User: The target is the DUF4469 domain-containing protein from Botrimarina; the sequence used may be one domain of it.
Target sequence: MNLSTEAYGAVFAGGSVVLFARVAYSDESLVAPGDLSTAVYSVEEIDPCGVVDPVPVTGHTNVAVSPASLLSVGLETGSPWDVDEEGFNFRHEIDITAAPAFATAGKSYRIRFVLTPTAGQPIVVRFLIEAL
Starting binder: GDDEDEEEAALLARIEAWKAENPEKFAPPEEEEGDSKYRIELFIVMKYNVKGKTRYYLIRYAYYYQ

Predicted starting complex, target first:
Amino acid sequence: MNLSTEAYGAVFAGGSVVLFARVAYSDESLVAPGDLSTAVYSVEEIDPCGVVDPVPVTGHTNVAVSPASLLSVGLETGSPWDVDEEGFNFRHEIDITAAPAFATAGKSYRIRFVLTPTAGQPIVVRFLIEAL
Amino acid sequence: GDDEDEEEAALLARIEAWKAENPEKFAPPEEEEGDSKYRIELFIVMKYNVKGKTRYYLIRYAYYYQ
Repeated sequence: MNLSTEAYGAVFAGGSVVLFARVAYSDESLVAPGDLSTAVYSVEEIDPCGVVDPVPVTGHTNVAVSPASLLSVGLETGSPWDVDEEGFNFRHEIDITAAPAFATAGKSYRIRFVLTPTAGQPIVVRFLIEAL
Repeated sequence: GDDEDEEEAALLARIEAWKAENPEKFAPPEEEEGDSKYRIELFIVMKYNVKGKTRYYLIRYAYYYQ
């Protein structure tokens, strides 16, 4: 049974974000790019109260991300990462050059990544973003 | 320059106002119990521009499953 994770943040309306993570197995070994067959993300406008159904954001639905571009074999550091000296193995900047992802101030958005291993259950990672 | 500093200060003030209005969202996440195959920590960095120069602001928020 997969566990999902969720983080909360913000973005200036019309802008973008760089998403970081440390993604490891329970034995603390890192999930490697070669462990995944696919990775996709979607962005939806959400009702934080859960009353209104999510609305997909045009241009940001099931967007393929190469596992090799998303994950690194080891932990990395460097700008804009300044959390700690340990580093990250997951990095993705949402590309808004073709279509905005977080266009409307005051709206809440969910970025959902689905990482599909070559074997085993999908890993679902969610970032909740409020547009300012 | 001076214009750049003022514009960035205004943007940072908007971020700080938002954080002040939402203190509960910056509490450490609770650990979940259960069979876990993954350990995941998450971070979001805002990207913004000041006079055509790219700037970043880390919103420190990490969830943790074990």
Both the structures and the changes in binding discussed here are a computer model's predictions; nothing was measured. Each round is compared with the working design, meaning the best so far. The first round is Y56I + L58K, both on the binder's second strand. What do the old residues do, and how does the pair fare?

Reply: Binder Tyr56 lies against target Val18 and Pro80, and binder Leu58 against target Val83. The pair ranks worse in the prediction, so the working design stays as it was. The model cannot place either new side chain reliably. A likely factor is Lys58, which puts a charge where a greasy side chain met a valine, but the two changes aren't separated.

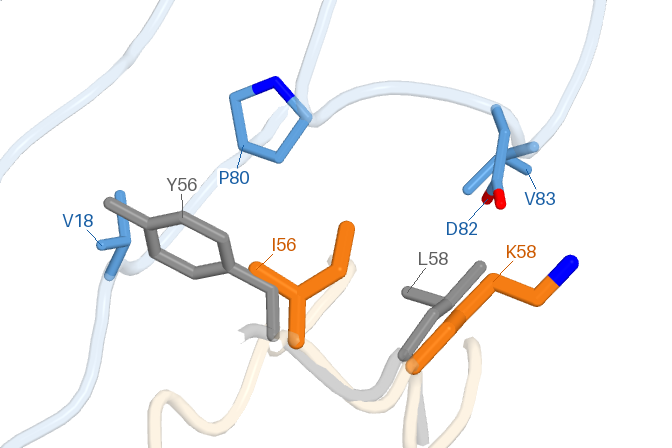
Y56I + L58K beside target Val18, Pro80, Asp82 and Val83, with old side chains gray, new ones orange and the target's blue. These views use one predicted model apiece and draw its polar contacts as dashes; a bond that most other predictions lack is treated as absent in the text.

User: Next is V45W + Y61F. What do Val45 and Tyr61 touch, and does the pair help?

Reply: Binder Val45, on the first strand, pairs backbone to backbone with target Val18 and rests on Phe20 and Pro80. Binder Tyr61 touches target Ala7. The double change comes out behind in the prediction and is dropped. Trp45 keeps every old contact and adds target Trp81 and Val83, while Phe61 has no lasting contact. The contacts don't explain the loss at position 45; more touching is not always better.

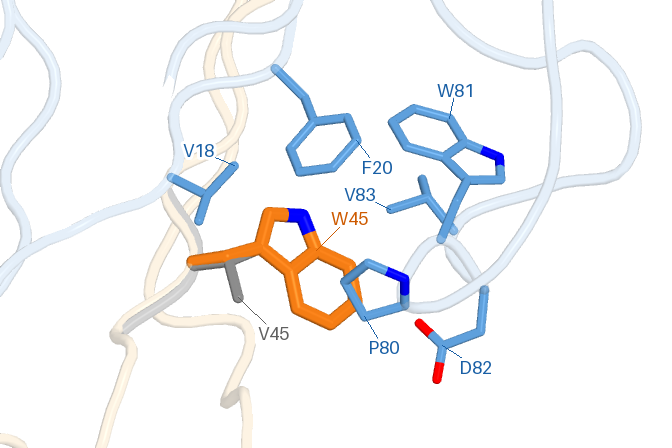
V45W near target Val18, Phe20, Pro80, Trp81, Asp82 and Val83.

User: D5E + K47P: one change on the helix, one on the first strand. What is at stake?

Reply: Binder Asp5 has no steady contact. Binder Lys47 pairs its backbone with target Ser16 and forms a salt bridge with target Glu93. Predicted affinity decreases, and the working design is unchanged. Neither new residue gets a trustworthy placement. Proline has no backbone N–H to offer and no charge for Glu93, which probably counts against it.

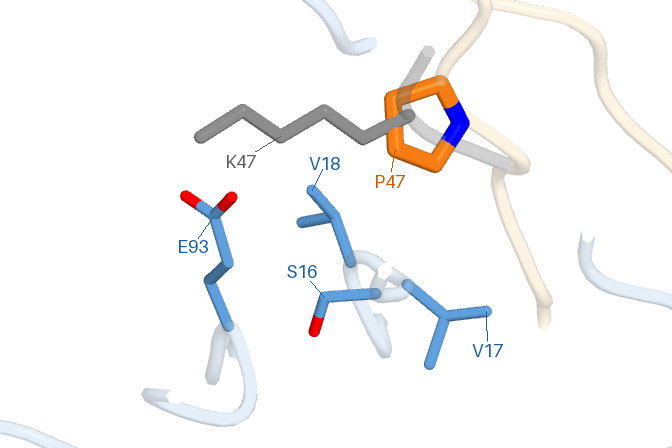
K47P near target Ser16, Val17, Val18 and Glu93.

User: What about E32I + R60E?

Reply: Binder Glu32, in a loop, touches nothing steadily, and binder Arg60, on the second strand, only grazes target Val83. The prediction calls it about level, so the change isn't carried forward. Ile32 now meets target Leu3 and Glu60 meets target Tyr8, but binder Arg14 loses a hydrogen bond to the backbone of target Leu132. Gains and losses may roughly cancel.

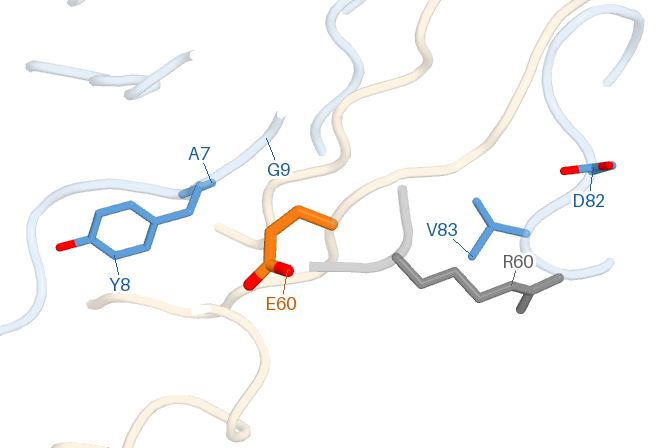
R60E near target Ala7, Tyr8, Gly9, Asp82 and Val83.

User: Then L42M + K47F, both on the first strand. Leu42 sits on target Ala7, Val125 and Phe127, and Lys47 has the Ser16 and Glu93 contacts already described. Better or worse?

Reply: It is a poorer predicted binder, and the working design stands. Met42 reaches further, adding target Thr5 and Glu6. Phe47 keeps the backbone pairing and gains target Val17 and Val18, but it cannot form the salt bridge with Glu93. That lost charge pairing is a plausible cost, and it fits the proline result too.

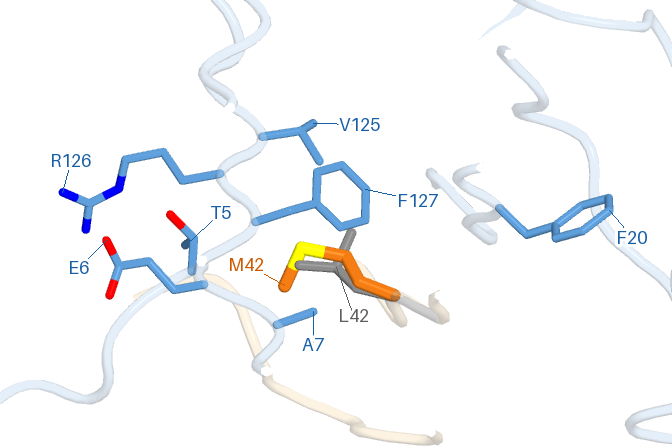
L42M near target Thr5, Glu6, Ala7, Phe20, Val125, Arg126 and Phe127.

User: R39K + F43L keeps a positive charge at one position and a greasy side chain at the other. What do the originals do?

Reply: Binder Arg39 pairs its backbone with target Ala24 and makes a salt bridge with target Glu28. Binder Phe43 pairs with target Phe20 and covers Phe20, Arg22, Trp81 and Val83. The pair is expected to hurt binding, and it is set aside. Neither replacement has a dependable position. Leucine is smaller than phenylalanine and has no aromatic ring, so it probably covers this patch less well.

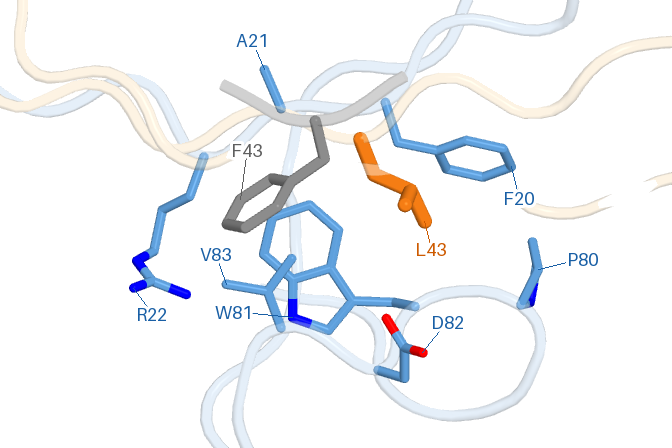
F43L near target Phe20, Ala21, Arg22, Pro80, Trp81, Asp82 and Val83.

User: What if Phe43 becomes charged, in F43R + Y63W? Does Tyr63 touch the target?

Reply: Tyr63 has no steady contact, and neither does Trp63. This version also ranks worse in the prediction, leaving the working design in place. Arg43 keeps the backbone pairing, still touches target Phe20, Trp81 and Val83, and gains a salt bridge with target Asp84. Contact with Arg22 goes, as does binder Arg39's salt bridge with Glu28. The new charge pair apparently doesn't make up for the missing ring.

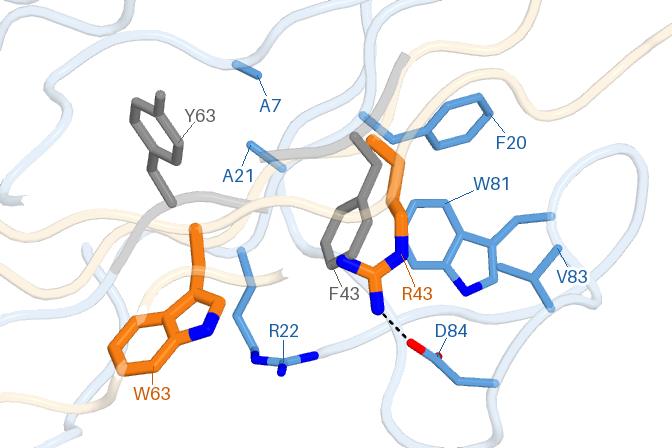
F43R + Y63W near target Ala7, Phe20, Ala21, Arg22, Trp81, Val83 and Asp84.

User: And lysine there, in K25F + F43K? Lys25 is a loop residue touching target Tyr8.

Reply: Predicted affinity decreases again, and nothing is carried forward. The model settles on no firm placement for either residue. Lysine, like arginine, swaps the aromatic ring for a charge, which seems a poor trade here, though K25F may share the blame.

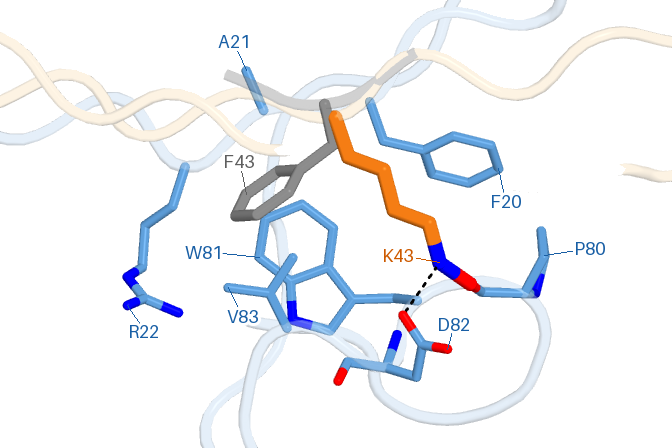
F43K near target Phe20, Ala21, Arg22, Pro80, Trp81, Asp82 and Val83.

User: F26L + Y64V trims two aromatic residues, one in a loop and one on the second strand. Do they touch the target?

Reply: Neither has a steady contact. The pair comes out ahead in the prediction and becomes the working design. Leu26 just brushes target Tyr8, Val64 just brushes target Thr5, and binder Arg60 now rests on Tyr8. These contacts are too slight to explain the gain, and the two changes can't be told apart.

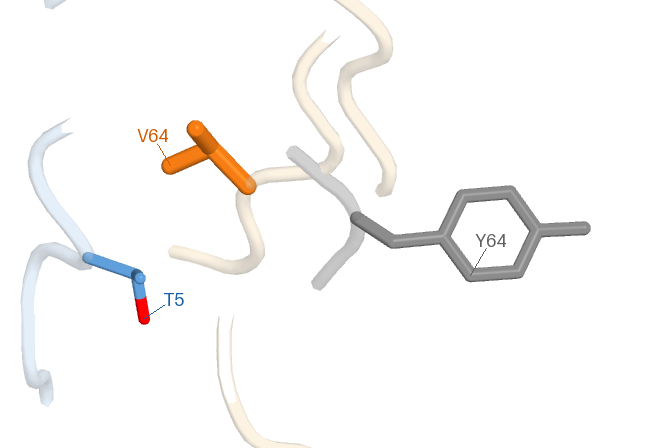
Y64V near target Thr5.

User: From that new working design, R39H + E41N + Y65D. What do these three do?

Reply: Binder Arg39 pairs its backbone with target Ala24. Binder Glu41 pairs with target Arg22 through its backbone and also forms a salt bridge with it. Tyr65 touches nothing steadily. The triple change ranks far worse in the prediction and is rejected, with none of the new side chains placed reliably. Asparagine is neutral, so losing the charge opposite Arg22 is a likely part of it.

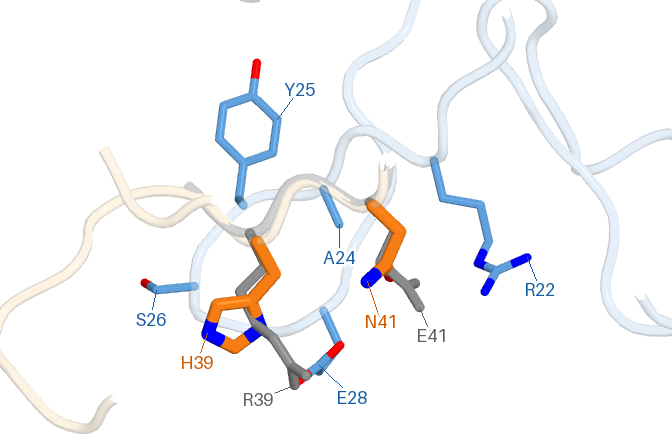
R39H + E41N near target Arg22, Ala24, Tyr25, Ser26 and Glu28.

User: F43L + I44Q returns to leucine at 43 and puts a polar residue next door. What does Ile44 touch?

Reply: Binder Ile44 sits among target Val17, Leu19, Phe127 and Ile129, while Phe43 covers its usual patch, now including Ala21. The pair is a far poorer predicted binder, and the working design holds. Neither new residue has a settled pose. Glutamine's polar end is probably a bad match for such greasy neighbours, and leucine again lacks the ring.

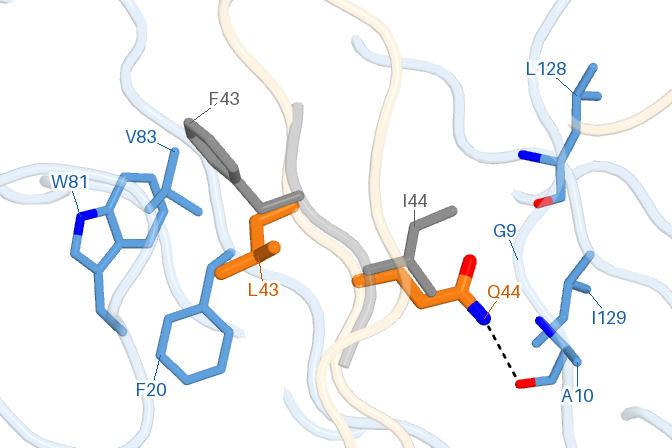
F43L + I44Q near target Gly9, Ala10, Phe20, Trp81, Val83, Leu128 and Ile129.

User: S36A + I59T: Ser36, in a loop, grazes target Ser26, and Ile59, on the second strand, touches target Gly9 and Ala10. What is predicted?

Reply: A large increase in affinity, so this becomes the working design. Ala36 still only grazes Ser26. Thr59 keeps both contacts and adds a side-chain hydrogen bond to the backbone of Ala10. A smaller side chain may suit the small Gly9 and Ala10, though S36A could also contribute.

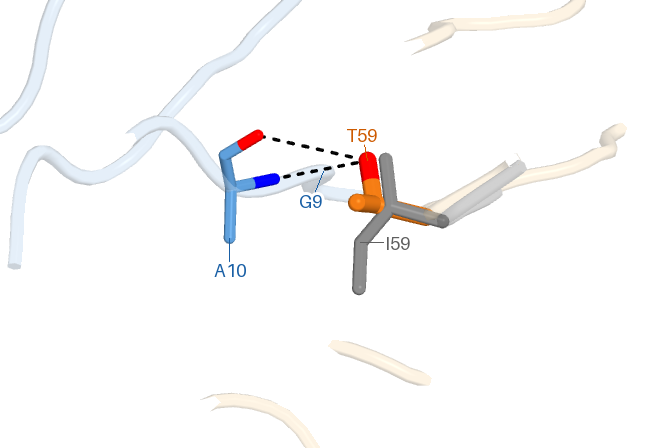
I59T near target Gly9 and Ala10.

User: I15F + Y56I changes the helix and the second strand. Ile15 touches target Phe12 and Leu132; Tyr56 still covers Val18 and Pro80. How does it do?

Reply: It comes out far behind in the prediction, and the working design is kept. Phe15 holds Leu132 and reaches Ala10 but loses Phe12; Ile56 holds Pro80 but loses Val18. Binder Trp18 also lets go of Gly9. Isoleucine is smaller than tyrosine, which may explain the contact lost at 56.

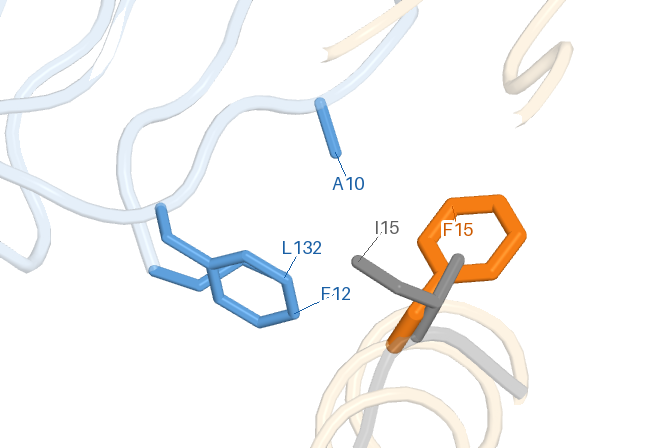
I15F near target Ala10, Phe12 and Leu132.

User: E24I + I40L + E41R reverses a charge at 41. What are the starting contacts?

Reply: Binder Glu24 has none that last, binder Ile40 rests on target Val23 and Val125, and Glu41 has its salt bridge with Arg22. Together the changes are expected to hurt badly, and they are not kept. Leu40 makes the same contacts as before, and Ile24 barely reaches Ala7. Arg41 now faces target Arg22, so like charges probably repel. Binder Lys25 also loses its salt bridge with target Glu130.

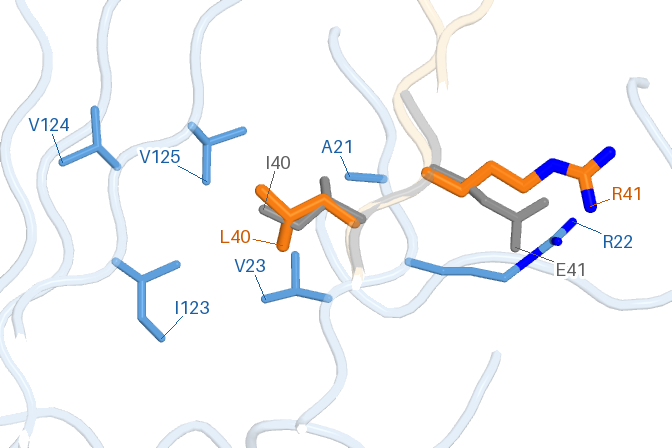
I40L + E41R near target Ala21, Arg22, Val23, Ile123, Val124 and Val125.

User: L26D + L42F + R60Y? Leu26 brushes target Tyr8, Leu42 now sits on Phe127 alone, and Arg60 touches Ala7, Tyr8 and Gly9.

Reply: The trio ranks far worse in the prediction, so the working design remains. Asp26 loses its light touch, Phe42 still meets Phe127, and Tyr60 keeps Ala7 and Tyr8 but not Gly9. These modest shifts don't account for so large a drop, and no single change can be blamed.

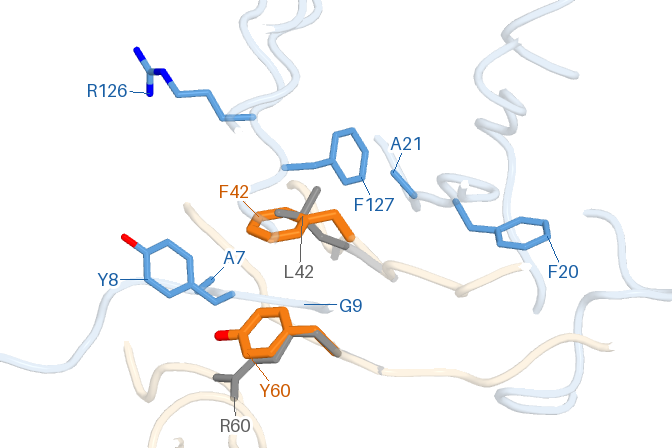
L42F + R60Y near target Ala7, Tyr8, Gly9, Phe20, Ala21, Arg126 and Phe127.

User: L26Y + I44F + Y56L puts a ring at 44 and removes one at 56. Ile44 now touches target Gly9 as well as Val17, Leu19, Phe127 and Ile129. Does the swap pay?

Reply: No: predicted affinity falls sharply, and the working design is unchanged. Phe44 gains Leu128 but loses Val17 and Leu19. Leu56 keeps Pro80 and loses Val18, just as isoleucine did. Tyr26 still only brushes Tyr8. The bulkier ring at 44 may not fit the space isoleucine fills.

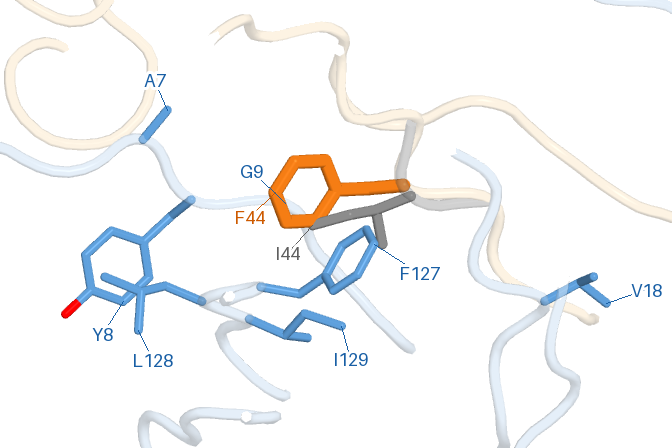
I44F near target Ala7, Tyr8, Gly9, Val18, Phe127, Leu128 and Ile129.

User: E30N + L42D: Glu30, in a loop, touches target Thr5, and Leu42 touches Phe127. What follows?

Reply: A far poorer predicted binder, so neither change is kept. Asn30 loses Thr5. Asp42 still touches Phe127, but it places a charge against a greasy ring, a probable penalty. New hydrogen bonds from binder Tyr38 and Arg60 to the target's backbone don't rescue it.

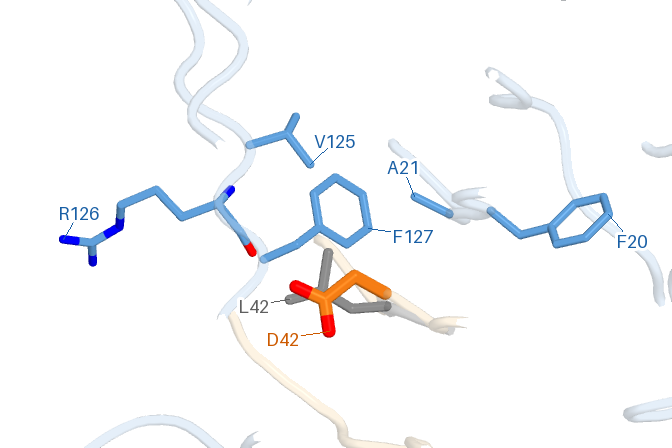
L42D near target Phe20, Ala21, Val125, Arg126 and Phe127.

User: E30A + T59V + Y61R? Thr59 has its hydrogen bond to Ala10, and Tyr61 now has no steady contact.

Reply: It comes out ahead in the prediction and becomes the working design. Ala30 meets target Leu3 and pairs its backbone with Ser4. Val59 gives up the hydrogen bond but keeps Gly9 and Ala10. Arg61 forms a salt bridge with target Asp84, despite lying near the like-charged Arg22. That salt bridge may help, but the three gains can't be separated.

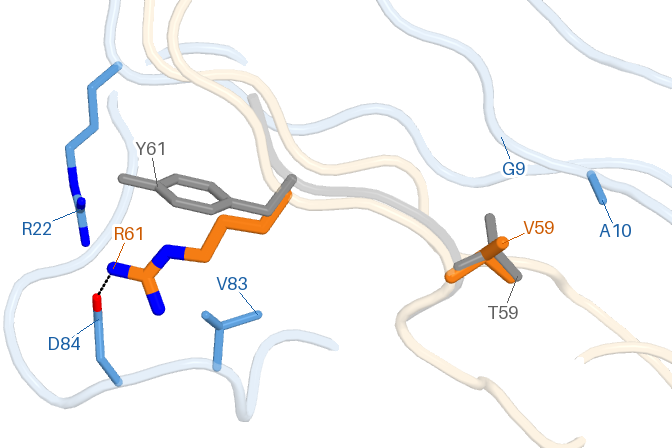
T59V + Y61R near target Gly9, Ala10, Arg22, Val83 and Asp84.

User: Which design ends up best, and how does it compare with the start?

Reply: The one from that round. It carries F26L, E30A, S36A, I59V, Y61R and Y64V, and its predicted affinity is far better than the starting binder's.
Final binder: GDDEDEEEAALLARIEAWKAENPEKLAPPAEEEGDAKYRIELFIVMKYNVKGKTRYYLVRRAYVYQ

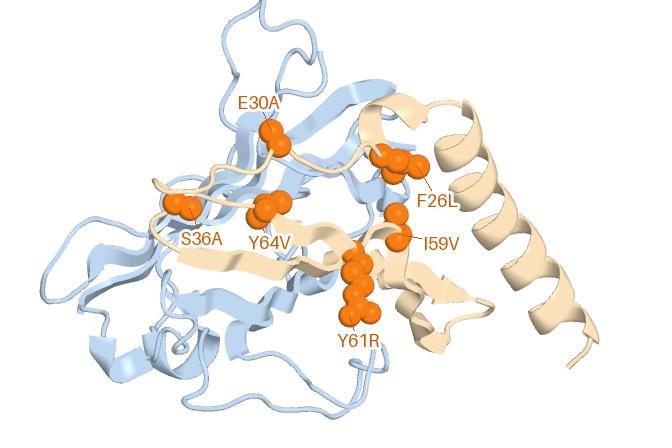
The whole final complex, target pale blue and binder pale orange, with side chains that differ from the start as orange spheres.

User: So what does this target want from a binder?

Reply: The predictions favor a first strand, residues 37 to 47, that pairs backbone to backbone with target residues 16 to 26, with side chains matched to what they face.

Position 43 wants an aromatic residue over target Phe20, Trp81 and Val83: leucine, arginine and lysine all came in losing rounds. Position 44 favors isoleucine among greasy neighbours, over polar glutamine or bulky phenylalanine. Leucine at 42 outlasted methionine, phenylalanine and aspartate, always in combined changes.

Charges should be opposite: Glu41 facing target Arg22, Lys47 facing Glu93, Arg39 facing Glu28. Removing or reversing them went with losses each time, though never in isolation.

On the second strand, keep Tyr56 on Val18 and Pro80; isoleucine and leucine both fared worse in company. Position 59 suits threonine or valine against Gly9 and Ala10, so the threonine's hydrogen bond seems dispensable. Arginine at 61 can pair with Asp84. On the helix, Leu11, Ile15 and Trp18 cover the greasy area around Phe12.

Avoid charges in greasy spots, like charges face to face, and proline in the paired strand. Don't judge by contacts alone: tryptophan at 45 gained some and still ranked worse, while the trims at 26 and 64 ranked better with hardly any.